# Helices, aromatics and arginines on bacterial holo-[acyl-carrier-protein] synthase

The binder covered a mostly helical surface of holo-[acyl-carrier-protein] synthase, where exposed hydrophobic side chains lay among arginines and beside a short stretch of strand.

Target sequence: MIIGVGTDLVEIARIAQSIERLGERFIDRILTAAEKERWSEISNLEKANSFVAKRFAAKEAAVKALGTGIGLGVSFQHFNVSNLPSGQPVLTVDESIIARYDFPVSWHLSLTDEKAYAQAFVILESK

Starting minibinder, 63 residues: SEEEVDEFIDMYIIFLIAFFRRSEEVGLGDEELYKEYDETEDKFVEIFNKLEKEAEEEEAANQ

Predicted structure:
């Protein structure tokens, strides 16, 4: 049963500007440690900025699927985006968020980007 | 303090979320909206730089 759905559209240039002006303080509040390690390995600046924009979009879309918004114990640090060997993105969510449900849940994530924008779509469903 | 800087970045992130949502409502690439948010972002960056300097001074005083 679908509990929630969220989508988000993020301008990559605005994310790039935030990184440039605020530096790692901004990155540290968006990315998990694992994501930051992956981000630091990206040598192409445009791809590095898109990486962050996609995670921002994914996490905001996930928060929309929850229906809570950021705050009240929900932050971007509670969400992690990794990839399968195929390249398919996978969203994993901290136990503190999932504990709201007394049944198991599944997260589904789709990411795309175009030159100017990153877009994420998230489905939260009961197993 | 380091906590004040982190809290400030969290407020900036909320501002950024609001910007993206407003841009979707008004229309992507709306020049007047971008100008308004650029001016507001400049104020955020100014405050951020002040907070970073205060955090550095606090750290130095504790040495």
């Amino acid at each position: 049963m679908i509990i929630g759905v969220g989508t988000d559209l993020v301008e990559i240039a605005r994310i790039a500007q935030s990184i440039e002006r605020l530096g790692e303080r901004f990155i540290d509040r968006i990315l998990t440690a694992a994501e930051k390690e992956r981000w630091s390995e990206i040598s192409n600046l445009e791809k590095a900025n898109s990486f962050v924009a996609k995670r921002f979009a994914a996490k905001e879309a996930a928060v929309k699927a929850l229906g809570t918004g950021i705050g009240l114990g929900v932050s971007f640090q509670h969400f992690n985006v990794s990839n399968l060997p195929s390249g398919q993105p996978v969203l994993t969510v901290d136990e503190s968020i999932i504990a709201r449900y007394d049944f198991p849940v599944s997260w589904h994530l789709s990411l795309t980007d175009e030159k100017a924008y990153a877009q994420a779509f998230v489905i939260l469903e009961s197993k | 303090s380091e906590e004040e800087v982190d809290e400030f970045i969290d407020m900036y992130i909320i501002f950024l979320i609001a910007f993206f949502r407003r841009s979707e409502e008004v229309g992507l690439g709306d020049e007047e909206l971008y100008k308004e948010y650029d001016e507001t972002e400049d104020k955020f960056v100014e405050i951020f730089n002040k907070l970073e300097k205060e955090a550095e001074e606090e750290e130095a005083a504790n040495q």

The binder's first helix lay across target Leu22, Phe26 and Phe56, while its second faced target Arg14, Arg21 and Arg25. All structures and outcomes were computed, and none was tested by experiment. Each round edited the template, meaning the best design so far, and was compared with it. Edited positions always belong to the binder.

## The hydrophobic patch and its rim

In round 1, Glu2Leu/Ile13Phe/Tyr34Ala lowered predicted binding. Leu2 gave up a salt bridge to target Arg25, and Ala34 a hydrogen bond to target Glu11. In the central patch, the bulkier Phe13 reached target Phe76 but left Phe26. Any of these changes could have contributed, and the template stayed.

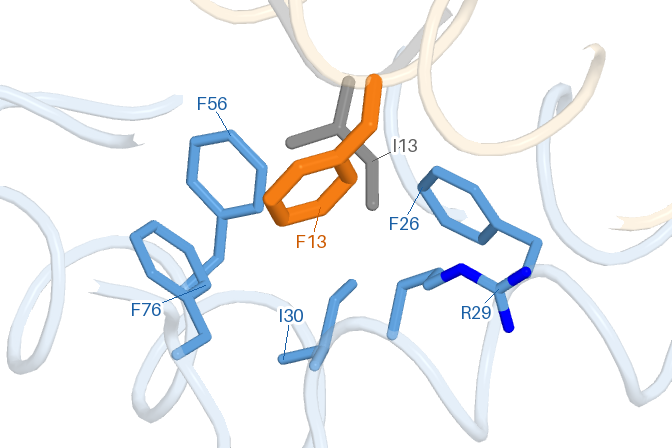
Ile13Phe beside target Phe26, Phe56 and Phe76, with the old side chain gray, the new one orange and target residues blue. Here and below, any dashes link polar atoms that lie close in one sampled model; the text goes by what most predictions agree on, which may be fewer bonds.

When round 2 introduced Phe19Gln/Glu41Leu/Asp42Glu, the prediction was essentially unchanged. Gln19 left target Arg14, Leu41 lost salt bridges to target Arg14 and Arg21, and Glu42 kept the bridge to Arg21. The lost contacts seemed dispensable, but nothing was carried forward.

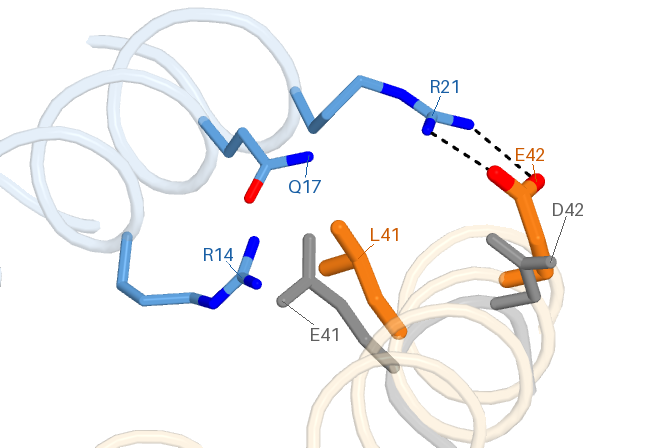
Glu41Leu and Asp42Glu near target Arg14, Gln17 and Arg21.

The expected effect of Phe19Gln/Phe20Asp/Leu28Arg in round 3 was severely detrimental, and no reliable complex emerged. Phe20 had nestled among target Val10, Glu11, Arg14, Ile15 and Phe56, and Leu28 had rested against target Leu9 and Tyr117. Since Gln19 had been tolerated, charging these hydrophobic positions was the likelier cause.

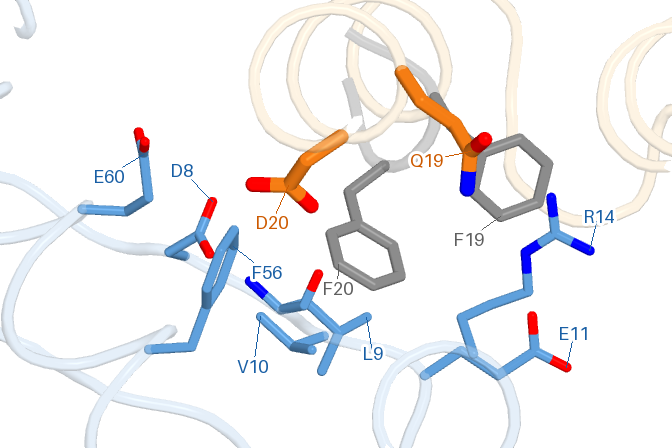
Phe20Asp and Phe19Gln near target Val10, Glu11, Arg14 and Phe56.

Glu41Pro, in round 4, sent predicted binding sharply down, leaving the binder's placement uncertain. Round 2 had tolerated losing this glutamate's salt bridges, so the damage probably came from proline itself, which lacks an amide hydrogen and would distort the second helix.

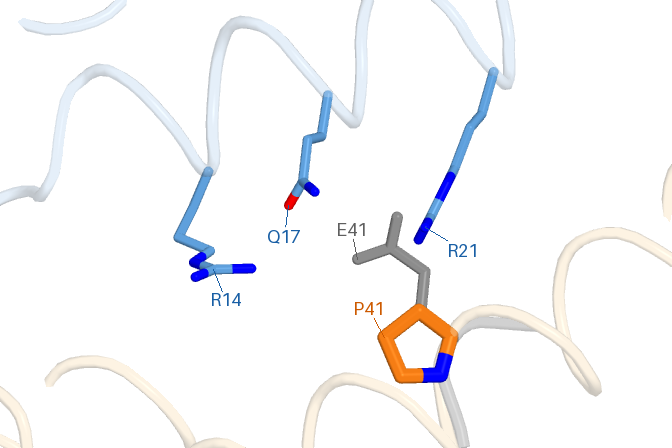
Glu41Pro facing target Arg14, Gln17 and Arg21.

With Phe20Val/Tyr34Arg/Phe48Asn in round 5, the computed verdict was impairment. Val20 retained only target Val10 and Phe56. Arg34 paired with target Glu11 but approached the like charge of Arg14, and Asn48 no longer lay against target Arg25. Lost aromatic surface plausibly outweighed the new pairing.

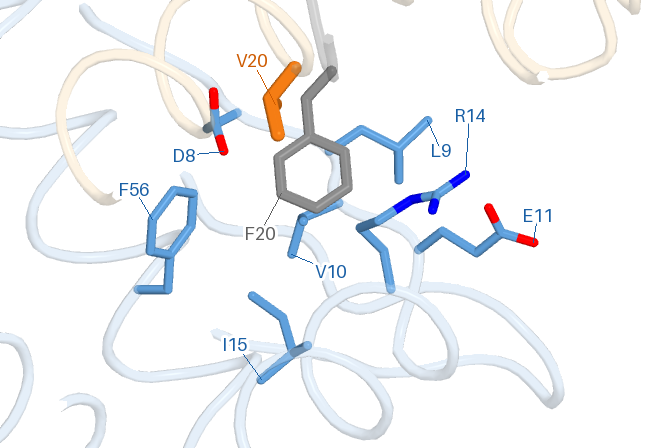
Phe20Val among target Val10, Arg14, Ile15 and Phe56.

The modelled effect of Leu16Ile/Ile17Thr/Glu52Asp in round 6 was detrimental. Ile16, branched closer to the backbone, kept target Phe56 but lost Arg14 and Phe26. Thr17 withdrew from target Phe56 and Phe76, whereas Asp52 preserved the bridge to target Arg25. Thinner hydrophobic packing was the likely cost.

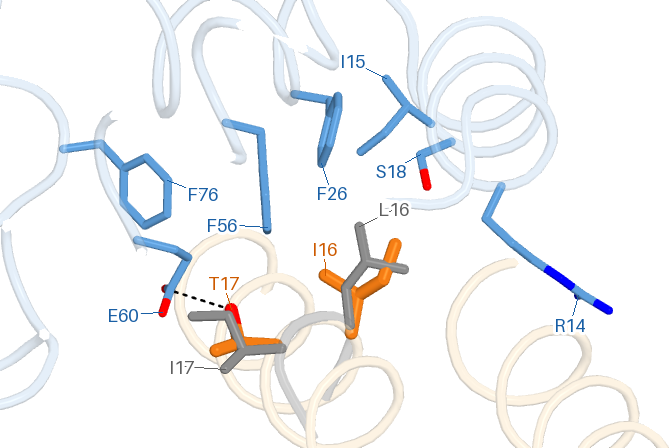
Leu16Ile and Ile17Thr beside target Phe26, Phe56 and Phe76.

In round 7, Ile17Arg/Phe19Thr/Leu28Val brought predicted binding far down, with no dependable arrangement of the chains. Arginine put a long, charged side chain where Ile17 had met target Phe56, Glu60 and Phe76. The other edits shrank residues touching target Arg14, Leu9 and Tyr117, so the cause remained unresolved.

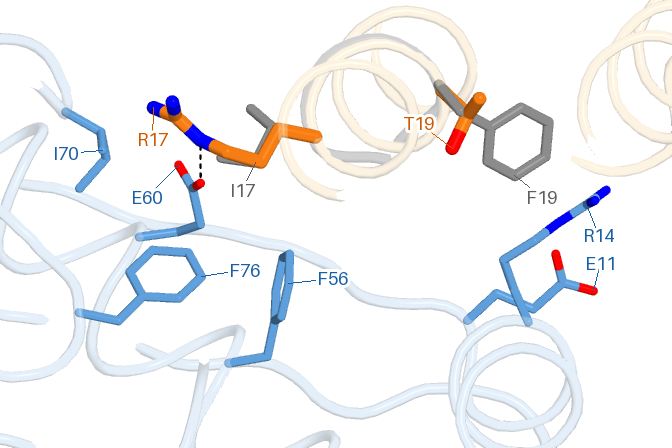
Ile17Arg and Phe19Thr near target Arg14, Phe56, Glu60 and Phe76.

When Leu16Asn/Phe20Met/Gly29Arg entered in round 8, severe impairment was predicted, and the binder could not be placed reliably. A polar amide at 16 and a flexible chain at 20 may both have covered target Phe56 poorly. Gly29 had only grazed target Tyr117, but replacing it could have strained the binder's loop.

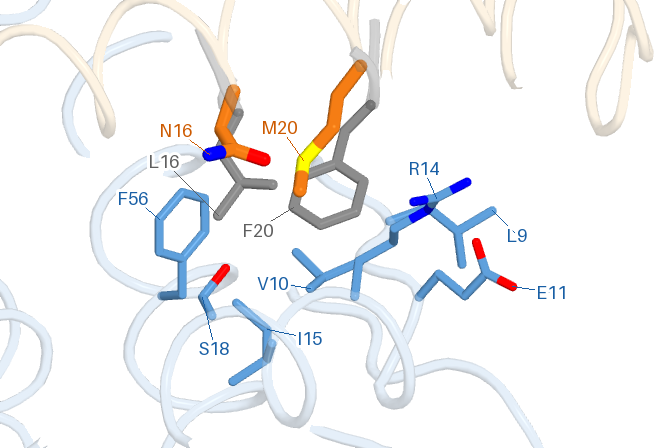
Phe20Met and Leu16Asn near target Val10, Ile15 and Phe56.

The expected effect of Phe20Tyr/Glu41Arg/Glu52Ile in round 9 was unfavorable. Tyr20 hydrogen-bonded to the backbone of target Glu11 but lost Ile15 and Phe56. Arg41 brought positive charge close to target Arg14 and Arg21, and Ile52 replaced a salt bridge to target Arg25 with packing. The starting design remained the template.

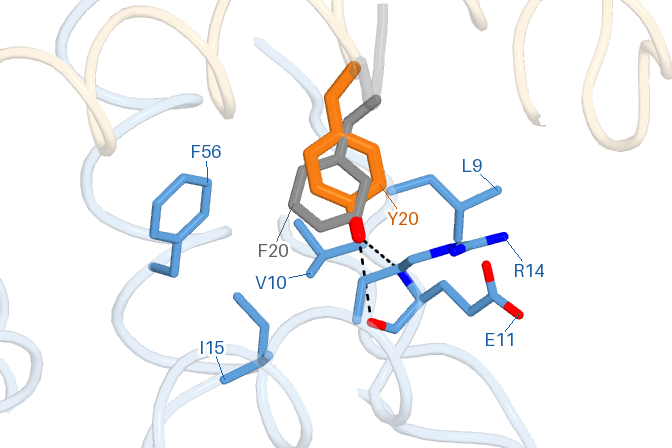
Phe20Tyr among target Val10, Glu11, Ile15 and Phe56.

## The helix bearing target Gln17, Ser18 and Arg21

Glu41Phe, in round 10, raised predicted binding and gave a new template. The ring lay against target Gln17 and Arg21, and binder Tyr37 gained a hydrogen bond to that glutamine. Salt bridges from binder positions 38, 41 and 42 disappeared. A flat ring apparently suited these long target side chains better than charge pairing, which solvent weakens at an exposed rim.

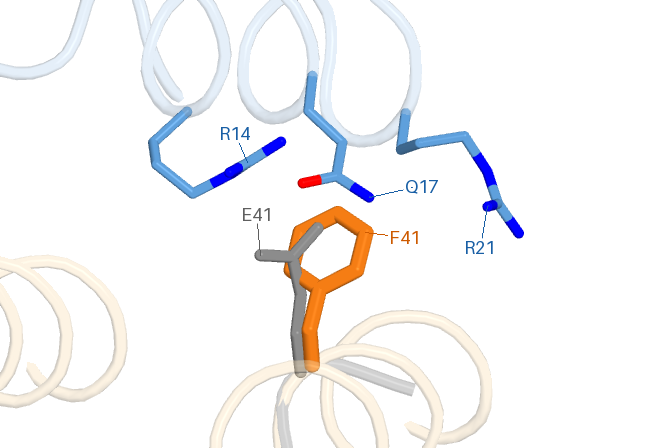
Glu41Phe beside target Arg14, Gln17 and Arg21.

With Val5Ile/Tyr12Phe/Tyr34Asp in round 11, the computed verdict was improvement, and all three were kept. Ile5 stayed against target Arg25. Phe12 lost the hydrogen bond to target Ser18 but still covered Ser18, Leu22 and Phe26. Asp34 traded its hydrogen bond to target Glu11 for a salt bridge to Arg14, despite sitting near Glu11's like charge, and binder Asp38 rejoined Arg14. No edit could be credited individually.

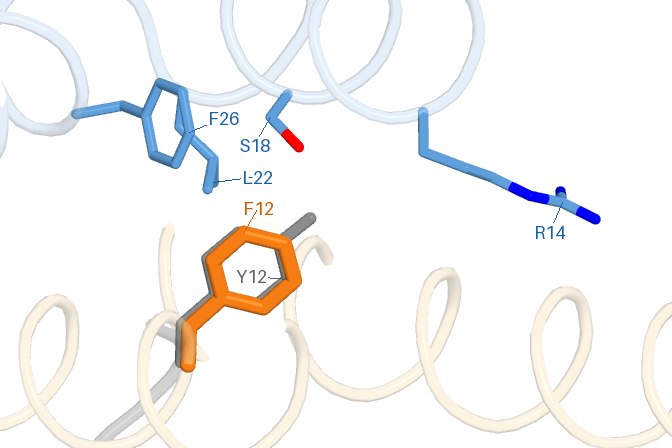
Tyr12Phe near target Ser18, Leu22 and Phe26.

## Around target Phe26 and Phe56

Ile17Ala, in round 12, had no appreciable effect on predicted affinity and was not retained. Alanine still touched target Phe56 while giving up Glu60 and Phe76. Bulk therefore seemed unnecessary here, suggesting that round 6 had suffered from threonine's polarity or from the accompanying edits.

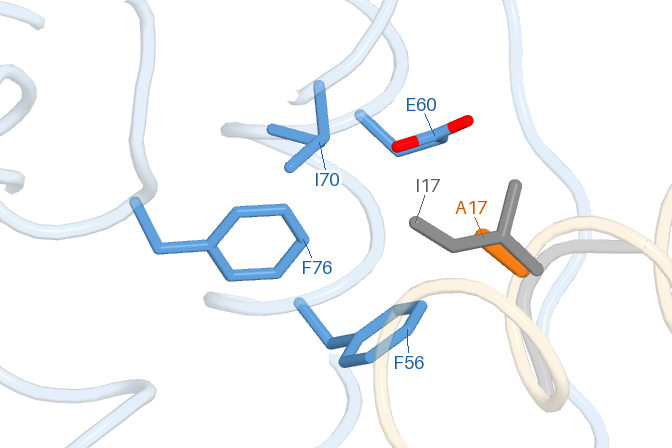
Ile17Ala facing target Phe56, Glu60 and Phe76.

In round 13, Phe12Leu/Leu28Asn/Asp38Asn drove predicted binding steeply down, and the model settled on no credible complex. The edits removed the ring over target Leu22 and Phe26, made the contact with target Leu9 and Tyr117 polar, and neutralized a partner of target Arg14. Their separate costs were unknown.

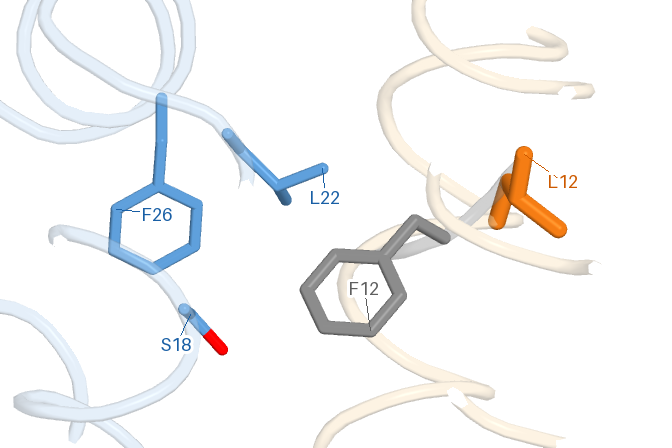
Phe12Leu beside target Ser18, Leu22 and Phe26.

When round 14 introduced Ile13Val/Leu16Ile/Tyr37Gln, the prediction was major impairment, with no trustworthy binding geometry. Binder Ile13 and Leu16 had both covered target Phe26 and Phe56, and Tyr37 had lain against target Arg14. Shortening one aliphatic side chain and reshaping its neighbor may have left gaps in the core.

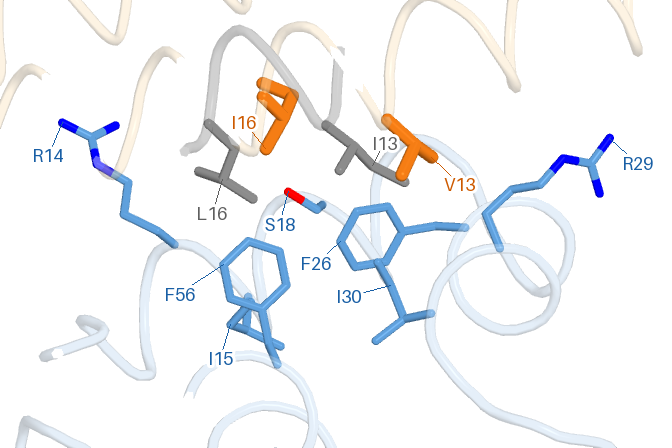
Ile13Val and Leu16Ile near target Phe26, Ile30 and Phe56.

The expected effect of Ile13Tyr/Asp34Glu/Phe41Asp in round 15 was strongly detrimental, and the docking became uncertain. Tyrosine may have crowded the hydrophobic site around target Phe26 and Ile30. Glu34 lengthened an acid already near target Glu11, while Asp41 removed the ring spanning target Gln17, Ser18 and Arg21.

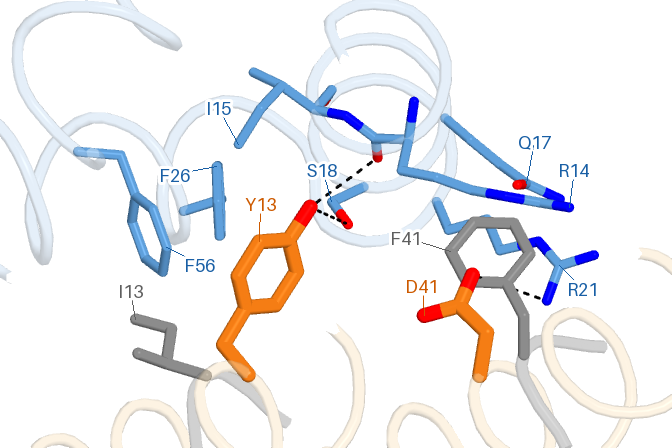
Ile13Tyr and Phe41Asp with target Gln17, Arg21, Phe26 and Phe56.

Ile9Met, in round 16, left predicted binding about level and was set aside. Methionine kept the contacts with target Leu22, Arg25 and Arg29 and also reached Phe26. This position apparently accepted either hydrophobic shape, and the extra contact brought no clear benefit.

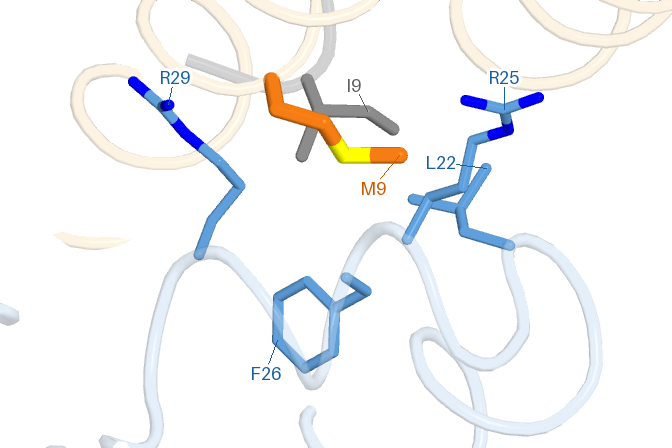
Ile9Met among target Leu22, Arg25, Phe26 and Arg29.

## The strand edge and the arginine flank

With Glu24Val/Asp42Glu/Ala55Leu in round 17, improvement was predicted, and the variant became the template. Val24 stayed against target Leu9, giving up a backbone hydrogen bond but removing a negative charge near target Asp8. Glu42 restored the bridge to target Arg21, and Leu55 merely brushed target Arg25. Relieved repulsion was a plausible, though untested, explanation.

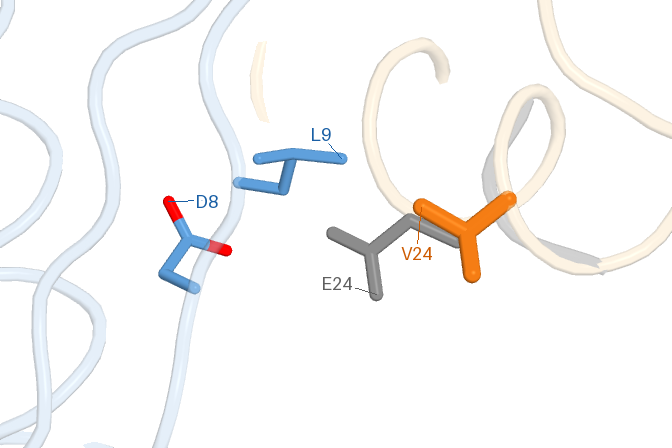
Glu24Val beside target Asp8 and Leu9.

The modelled effect of Asp6Ser/Ile13Met/Asp34Trp in round 18 was severely detrimental, with no convincing complex. Ser6 shortened a residue touching target Arg29, Met13 replaced the branched side chain in the central patch, and Trp34 removed an acid paired with target Arg14. Any could have been responsible.

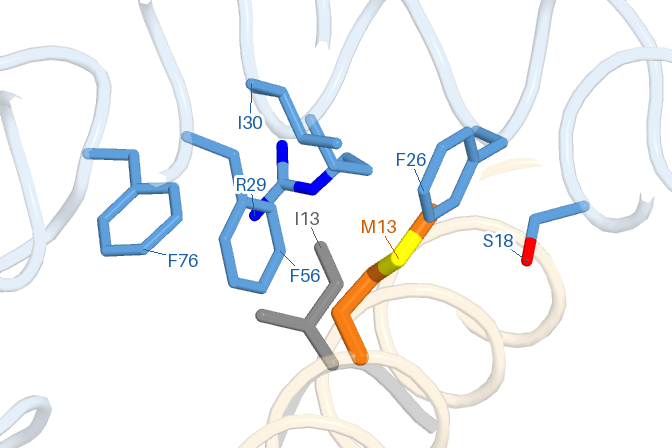
Ile13Met, laid onto the template's pose, near target Phe26, Ile30 and Phe56.

## The interface as a whole

The best design came from round 17 and carried Val5Ile/Tyr12Phe/Glu24Val/Tyr34Asp/Glu41Phe/Asp42Glu/Ala55Leu. Its predicted binding was far better than that of the start, and its interface was modelled with confidence.

Its sequence: SEEEIDEFIDMFIIFLIAFFRRSVEVGLGDEELDKEYDETFEKFVEIFNKLEKELEEEEAANQ

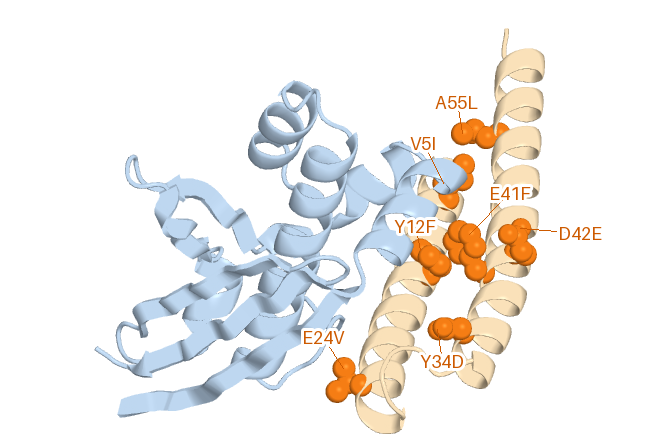
The whole final complex, with the target pale blue, the binder pale orange and side chains that differ from the start as orange spheres.

The predictions favored a hydrophobic first helix, with binder Phe12, Ile13, Leu16 and Phe20 covering the patch formed by target Ile15, Leu22, Phe26, Ile30 and Phe56, and Leu28 against target Leu9 and Tyr117. Every variant altering binder positions 13, 16, 20 or 28 fared worse, although always with other edits present. Position 9 tolerated methionine, and position 17 alanine.

At the rim, the clearest preference was for phenylalanine at binder position 41, against target Gln17 and Arg21. The favored design also had an uncharged residue at 24, near target Asp8, and acids facing the target's arginines: binder positions 34 and 38 for Arg14, 42 for Arg21, 2 and 52 for Arg25, and 10 for Arg29. The predictions argued against proline within the second helix and, less directly, against polar or charged groups in the hydrophobic core and positive charge beside the target's arginines.